# Fitting a minibinder to a ketosteroid isomerase-like protein

This site on a ketosteroid isomerase-like protein from Amycolatopsis posed a mixed chemical problem. Aromatic rings and prolines offered nonpolar surface, but charged side chains and loop backbone lay among them, so a binder had to cover the former while accommodating the latter. All structures and outcomes described here came from computation, not measurement.

Target sequence: MESTEIPGTATVAERYGAAWNAHDLDAIMALQGTDMVFRLHAAGFEPAVGAEAVRWQFAYFFRAWADMHFETTELSVGDELFINQYRFHATLVQPFPLHGEAVDPGGRVVVDGVDVITVVDGLVRTKDTYLDTLAMHRMLTAGRP

Starting binder, 69 residues: SSFEESVEEFEGLSNDEVAEEAMRVIEKIEEAGSSSEEAFLIQELLSALNKGDREKAIEIAAKLREEAD

The binder's second helix set Ala19 and Met23 against the target's Trp56, and Glu27 and Glu30 against the target's Arg63. Its third helix reached the target's Tyr60, the loop around Glu46 and the stretch from Pro95 to Ala102. Each variant was compared with the baseline, the best design up to that point.

## Glutamate in place of Leu49

With glutamate in place of the binder's Leu49, the variant ranked far worse. Leucine had rested against the target's Trp56, whereas the variant could not be placed on the target reliably. A carboxylate was probably too costly to strip of water beside that ring.

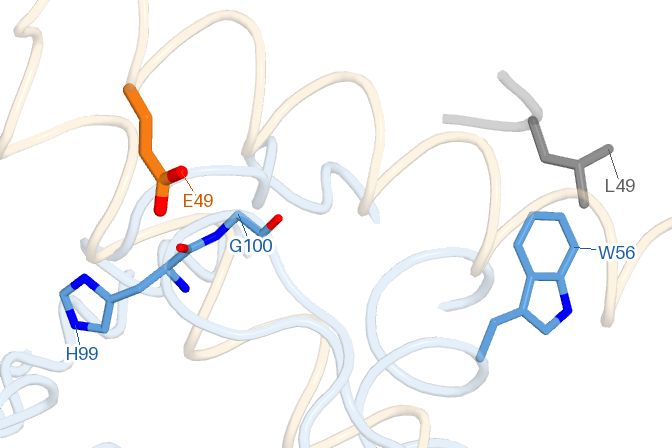
Glutamate in place of Leu49, overlaid on the earlier pose near Trp56, His99 and Gly100, with the old side chain gray, the new one orange and target residues blue. Throughout, dashed lines are the polar contacts of just the one model drawn; a bond that most other predictions lack is treated as absent in the text.

## Valine in place of Ser36

Valine in place of the binder's Ser36 came out behind in the prediction. Serine had only grazed the target's Pro95, Ala102 and Asp104, while valine packed against Pro95 and Ala102. The closer contact did not explain the setback, though valine's modest helix propensity may have contributed.

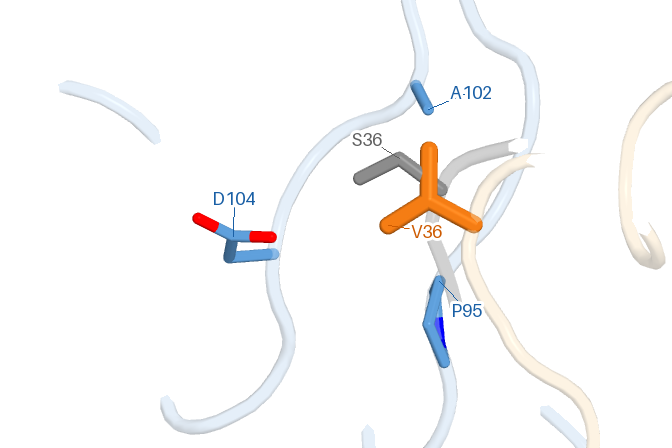
Valine in place of Ser36, with the target's Pro95, Ala102 and Asp104.

## Glycine in place of Ala19

Glycine in place of the binder's Ala19 was predicted to boost binding and joined the baseline. Alanine had packed against the target's Trp56, which glycine hardly reached. Elsewhere, the binder's Ala39 met the target's Pro97, and the binder's Gln43 traded contact with the target's Phe45 for a hydrogen bond to the Gly44 backbone. Removing the methyl group perhaps let the helices settle differently.

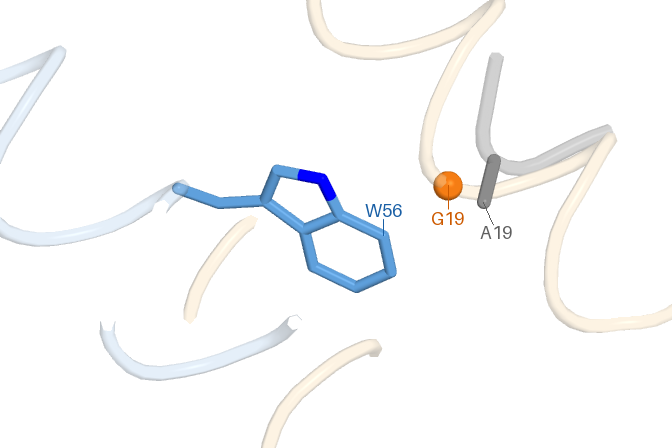
Glycine in place of Ala19, with the target's Trp56.

## Methionine in place of Leu49

Methionine in place of the binder's Leu49 ranked about level, so leucine stayed. Both lay against the target's Trp56, although the binder's Gln43 lost its hydrogen bond to the target's Gly44. Together with the glutamate result, this suggested that nonpolar character mattered more here than exact shape.

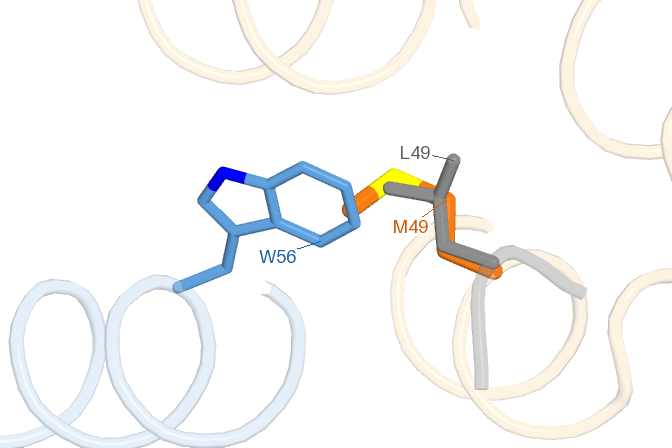
Methionine in place of Leu49, with the target's Trp56.

## Lysine in place of Asp16

The modelled interaction grew stronger with lysine in place of the binder's Asp16, and the edit was kept. Aspartate had only brushed the target's Trp56, whereas lysine lay against the target's Glu52. No salt bridge appeared, but a positive charge plausibly suited that acidic neighbor better.

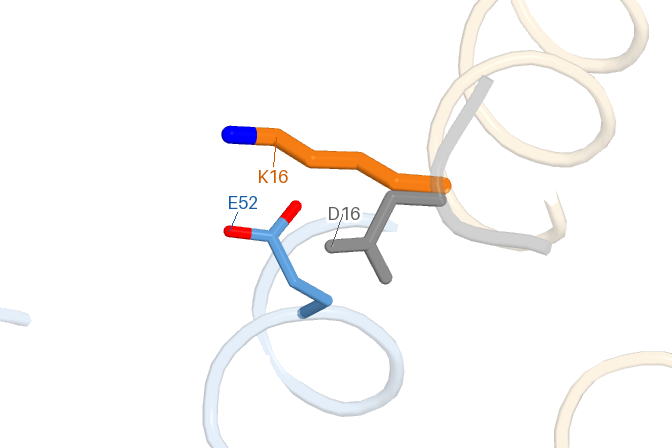
Lysine in place of Asp16, with the target's Glu52.

## Lysine in place of Phe40

Lysine in place of the binder's Phe40 was predicted to diminish binding. The ring had covered the target's Pro97, Gly100, Glu101 and Ala102; lysine retained only Ala102, and the binder's Ala39 also left Pro97. This patch seemed to favor nonpolar coverage over a charge complementary to Glu101.

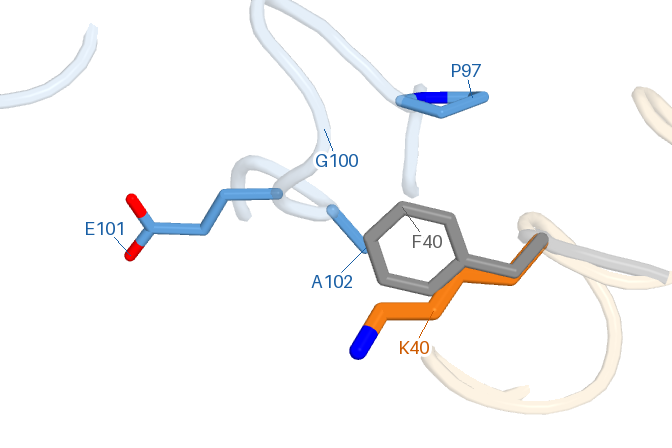
Lysine in place of Phe40, with the target's Pro97, Gly100, Glu101 and Ala102.

## Lysine in place of Glu30

Lysine in place of the binder's Glu30 fell far behind in the prediction. Glutamate had formed a salt bridge with the target's Arg63 and a backbone hydrogen bond with the target's Gln94. Lysine touched both residues but made neither bond, and its charge probably opposed the arginine.

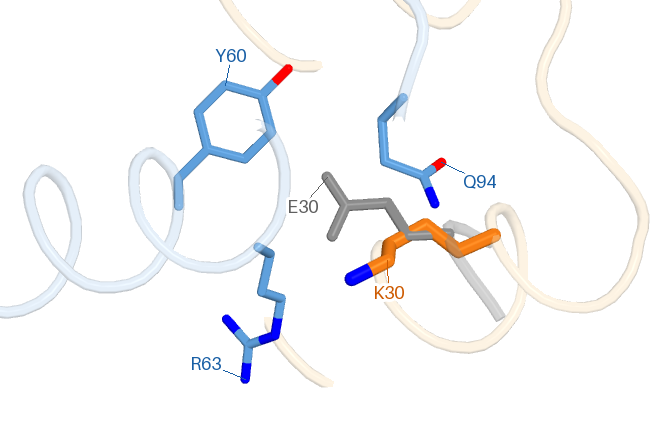
Lysine in place of Glu30, with the target's Tyr60, Arg63 and Gln94.

## Asparagine in place of Ser47

Asparagine in place of the binder's Ser47 came out ahead in the prediction and was carried forward. Serine had simply leaned on the target's Glu46. Asparagine kept that contact, added Phe45 and hydrogen-bonded to the backbone of Gly44 and Glu46 in the same target loop. Its longer, amide-tipped side chain apparently reached groups that serine could not.

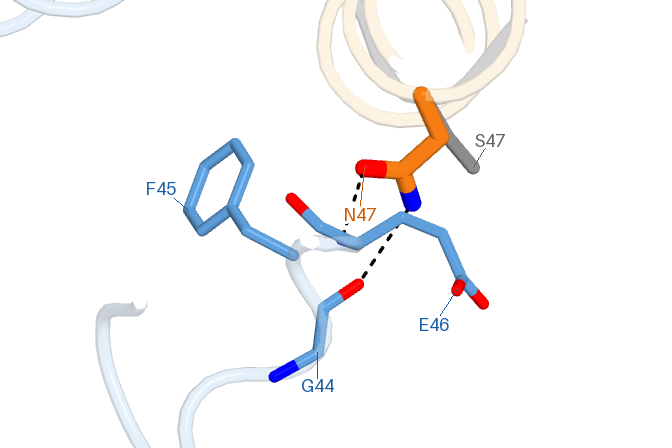
Asparagine in place of Ser47, with the target's Gly44, Phe45 and Glu46.

## Leucine in place of Lys51

The modelled interaction became much weaker with leucine in place of the binder's Lys51. Both packed against the target's Glu46, but leucine offered the carboxylate no countercharge, a possible cause. The binder's Asn50 also lost its hydrogen bond to the target's Gln57, which bonded to the binder's Gln43 instead.

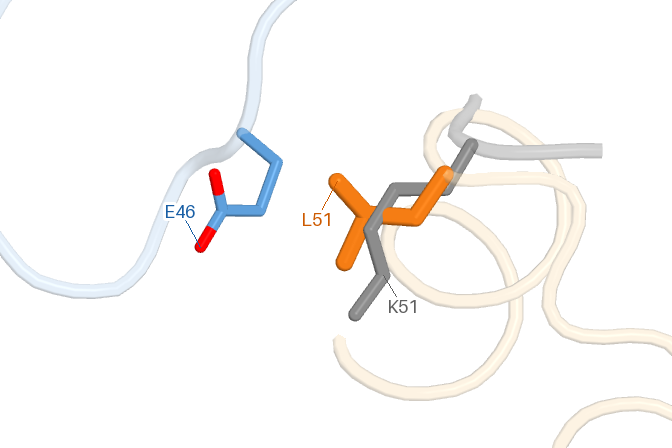
Leucine in place of Lys51, with the target's Glu46.

## Lysine in place of Glu30, with Asn47 present

On the updated baseline, lysine in place of the binder's Glu30 ranked worse. Glutamate's bonds to the target's Arg63 and Gln94 disappeared, and lysine only skimmed Gln94. The binder's Ser34 lost its own hydrogen bond to Gln94, suggesting that the disturbance spread into the adjoining binder loop.

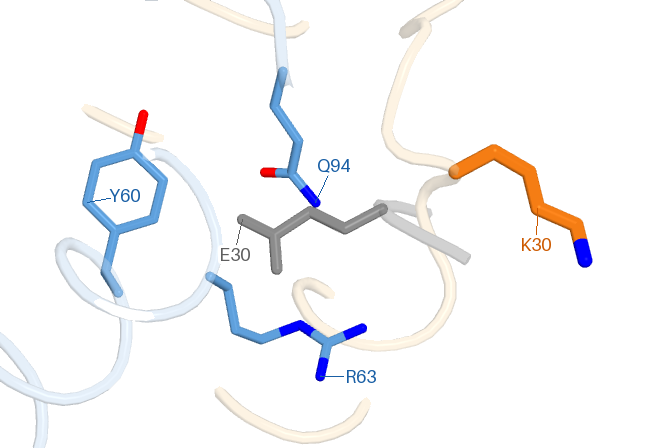
Lysine in place of Glu30, with the target's Tyr60, Arg63 and Gln94.

## Tryptophan in place of Met23

Tryptophan in place of the binder's Met23 came out behind in the prediction. Methionine had packed against the target's Trp56; the indole extended to Ala59, Tyr60 and Arg63 as well, while the binder's Glu27 lost its salt bridge to Arg63. The larger ring may have crowded the site.

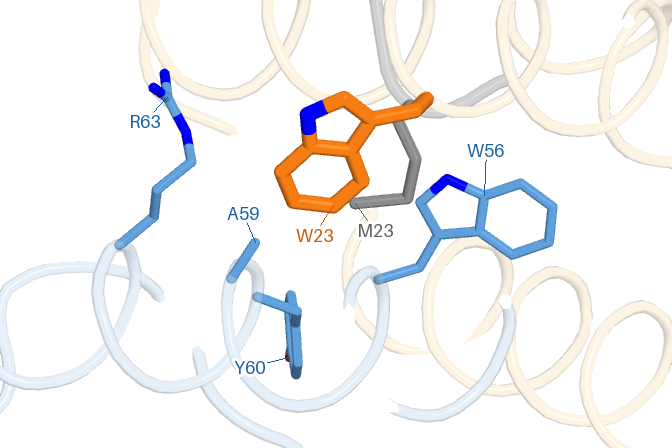
Tryptophan in place of Met23, with the target's Trp56, Ala59, Tyr60 and Arg63.

## Methionine in place of Glu27

Predicted binding hardly changed with methionine in place of the binder's Glu27, and the baseline stood. Methionine still lay against the target's Arg63 but could not reproduce glutamate's salt bridge. That bridge thus seemed dispensable, and its loss alone was unlikely to explain the Trp23 variant's result.

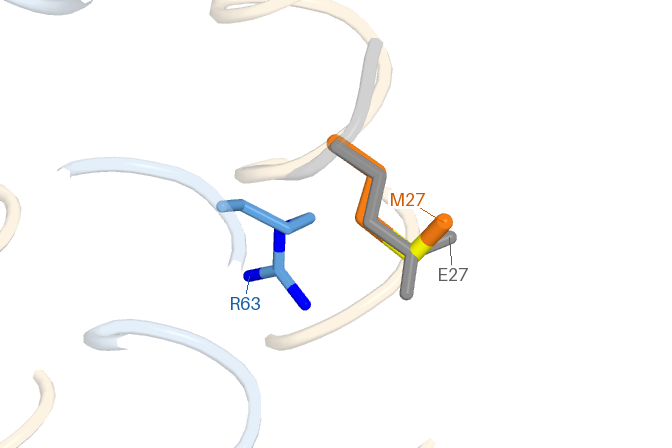
Methionine in place of Glu27, with the target's Arg63.

## Methionine in place of Phe40

Methionine in place of the binder's Phe40 ranked much the same and was not adopted. It gave up the target's Gly100 but, unlike lysine, preserved contact with Pro97 and Glu101 as well as Ala102. A sizeable nonpolar side chain appeared sufficient, aromatic or not.

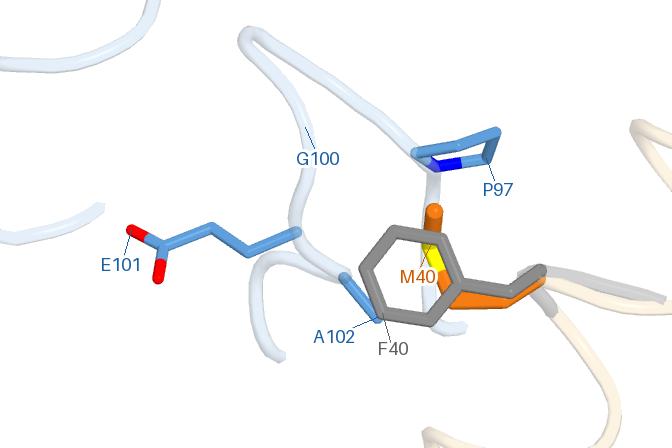
Methionine in place of Phe40, with the target's Pro97, Gly100, Glu101 and Ala102.

## Arginine in place of Glu30

Arginine in place of the binder's Glu30 was predicted to diminish binding sharply. Where glutamate had engaged the target's Arg63 and Gln94, arginine found no lasting contact, and the binder's Ser34 again lost its bond to Gln94. As with lysine, repulsion from Arg63 was a likely cause.

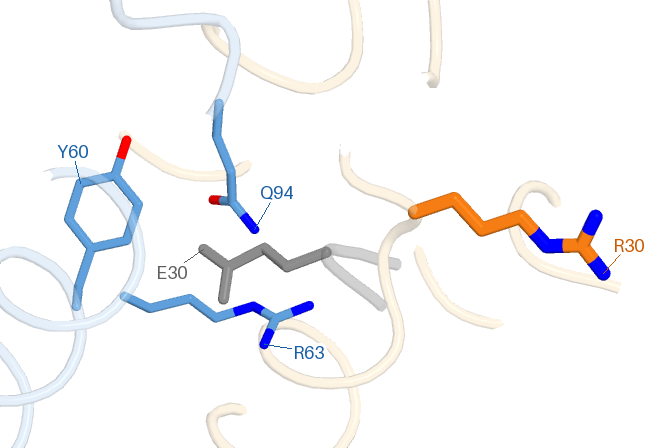
Arginine in place of Glu30, with the target's Tyr60, Arg63 and Gln94.

## Aspartate in place of Glu27

Aspartate in place of the binder's Glu27 left the ranking essentially unchanged, so glutamate remained. The shorter acid kept the salt bridge to the target's Arg63, while the binder's Glu30 lost its own. The arginine apparently did not need both acidic partners at once.

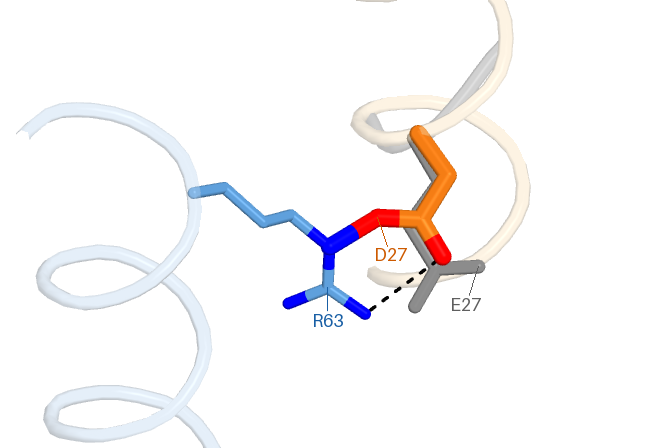
Aspartate in place of Glu27, with the target's Arg63.

## Valine in place of Gly19

The modelled interaction weakened with valine in place of the binder's Gly19. Glycine had brushed the target's Trp56, and valine brushed Glu52 instead. The binder's Lys16 lost contact with the target's Glu52, and the binder's Asn50 lost its hydrogen bond to the target's Glu46 backbone. Added bulk probably shifted the binder, consistent with glycine's advantage over alanine.

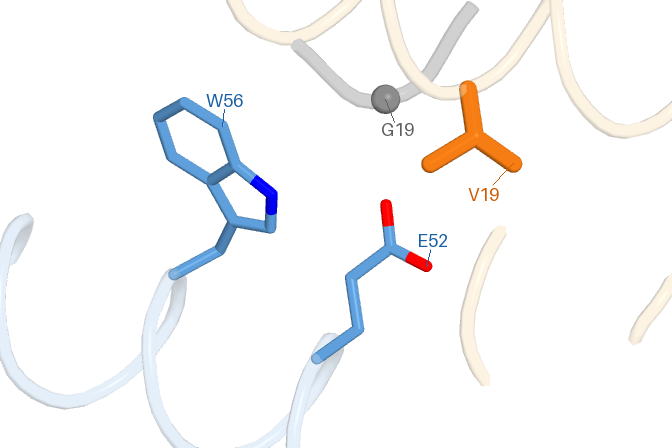
Valine in place of Gly19, with the target's Glu52 and Trp56.

## What the predictions favored

The best design combined Lys16, Gly19 and Asn47. It ranked far better than the start, and its interface was predicted with confidence.

Final binder: SSFEESVEEFEGLSNKEVGEEAMRVIEKIEEAGSSSEEAFLIQELLNALNKGDREKAIEIAAKLREEAD

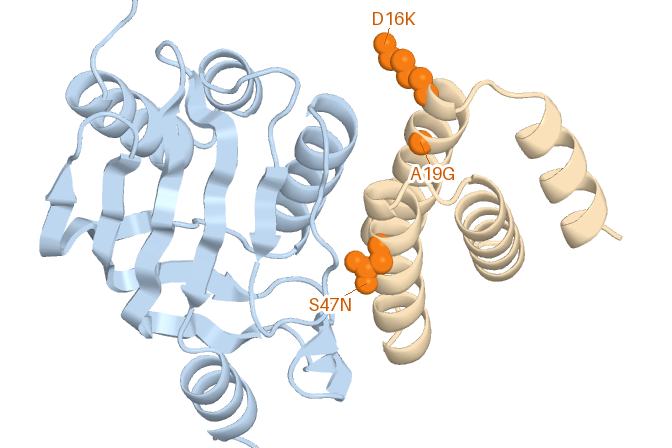
The whole final complex, with the target pale blue, the binder pale orange and side chains that differ from the start as orange spheres.

The predictions favored a nonpolar core of moderate bulk: binder Met23 and leucine or methionine at 49 against the target's Trp56, and phenylalanine or methionine at binder position 40 over the target's Pro97 and Ala102. The binder's Ile42 and Leu46 covered the target's Tyr60 but were never varied.

Around that core, they favored binder Glu30 facing the target's Arg63 and Gln94, lysines at binder positions 16 and 51 beside the target's Glu52 and Glu46 respectively, and binder Asn47 bonding to the target's loop backbone. Binder position 19 fared best with no side chain, while 27 tolerated either acid or methionine.

The binder edits they disfavored were positive charge at 30, glutamate at 49, lysine at 40, leucine at 51 and added bulk at 19, 23 or 36, even where that bulk touched more of the target.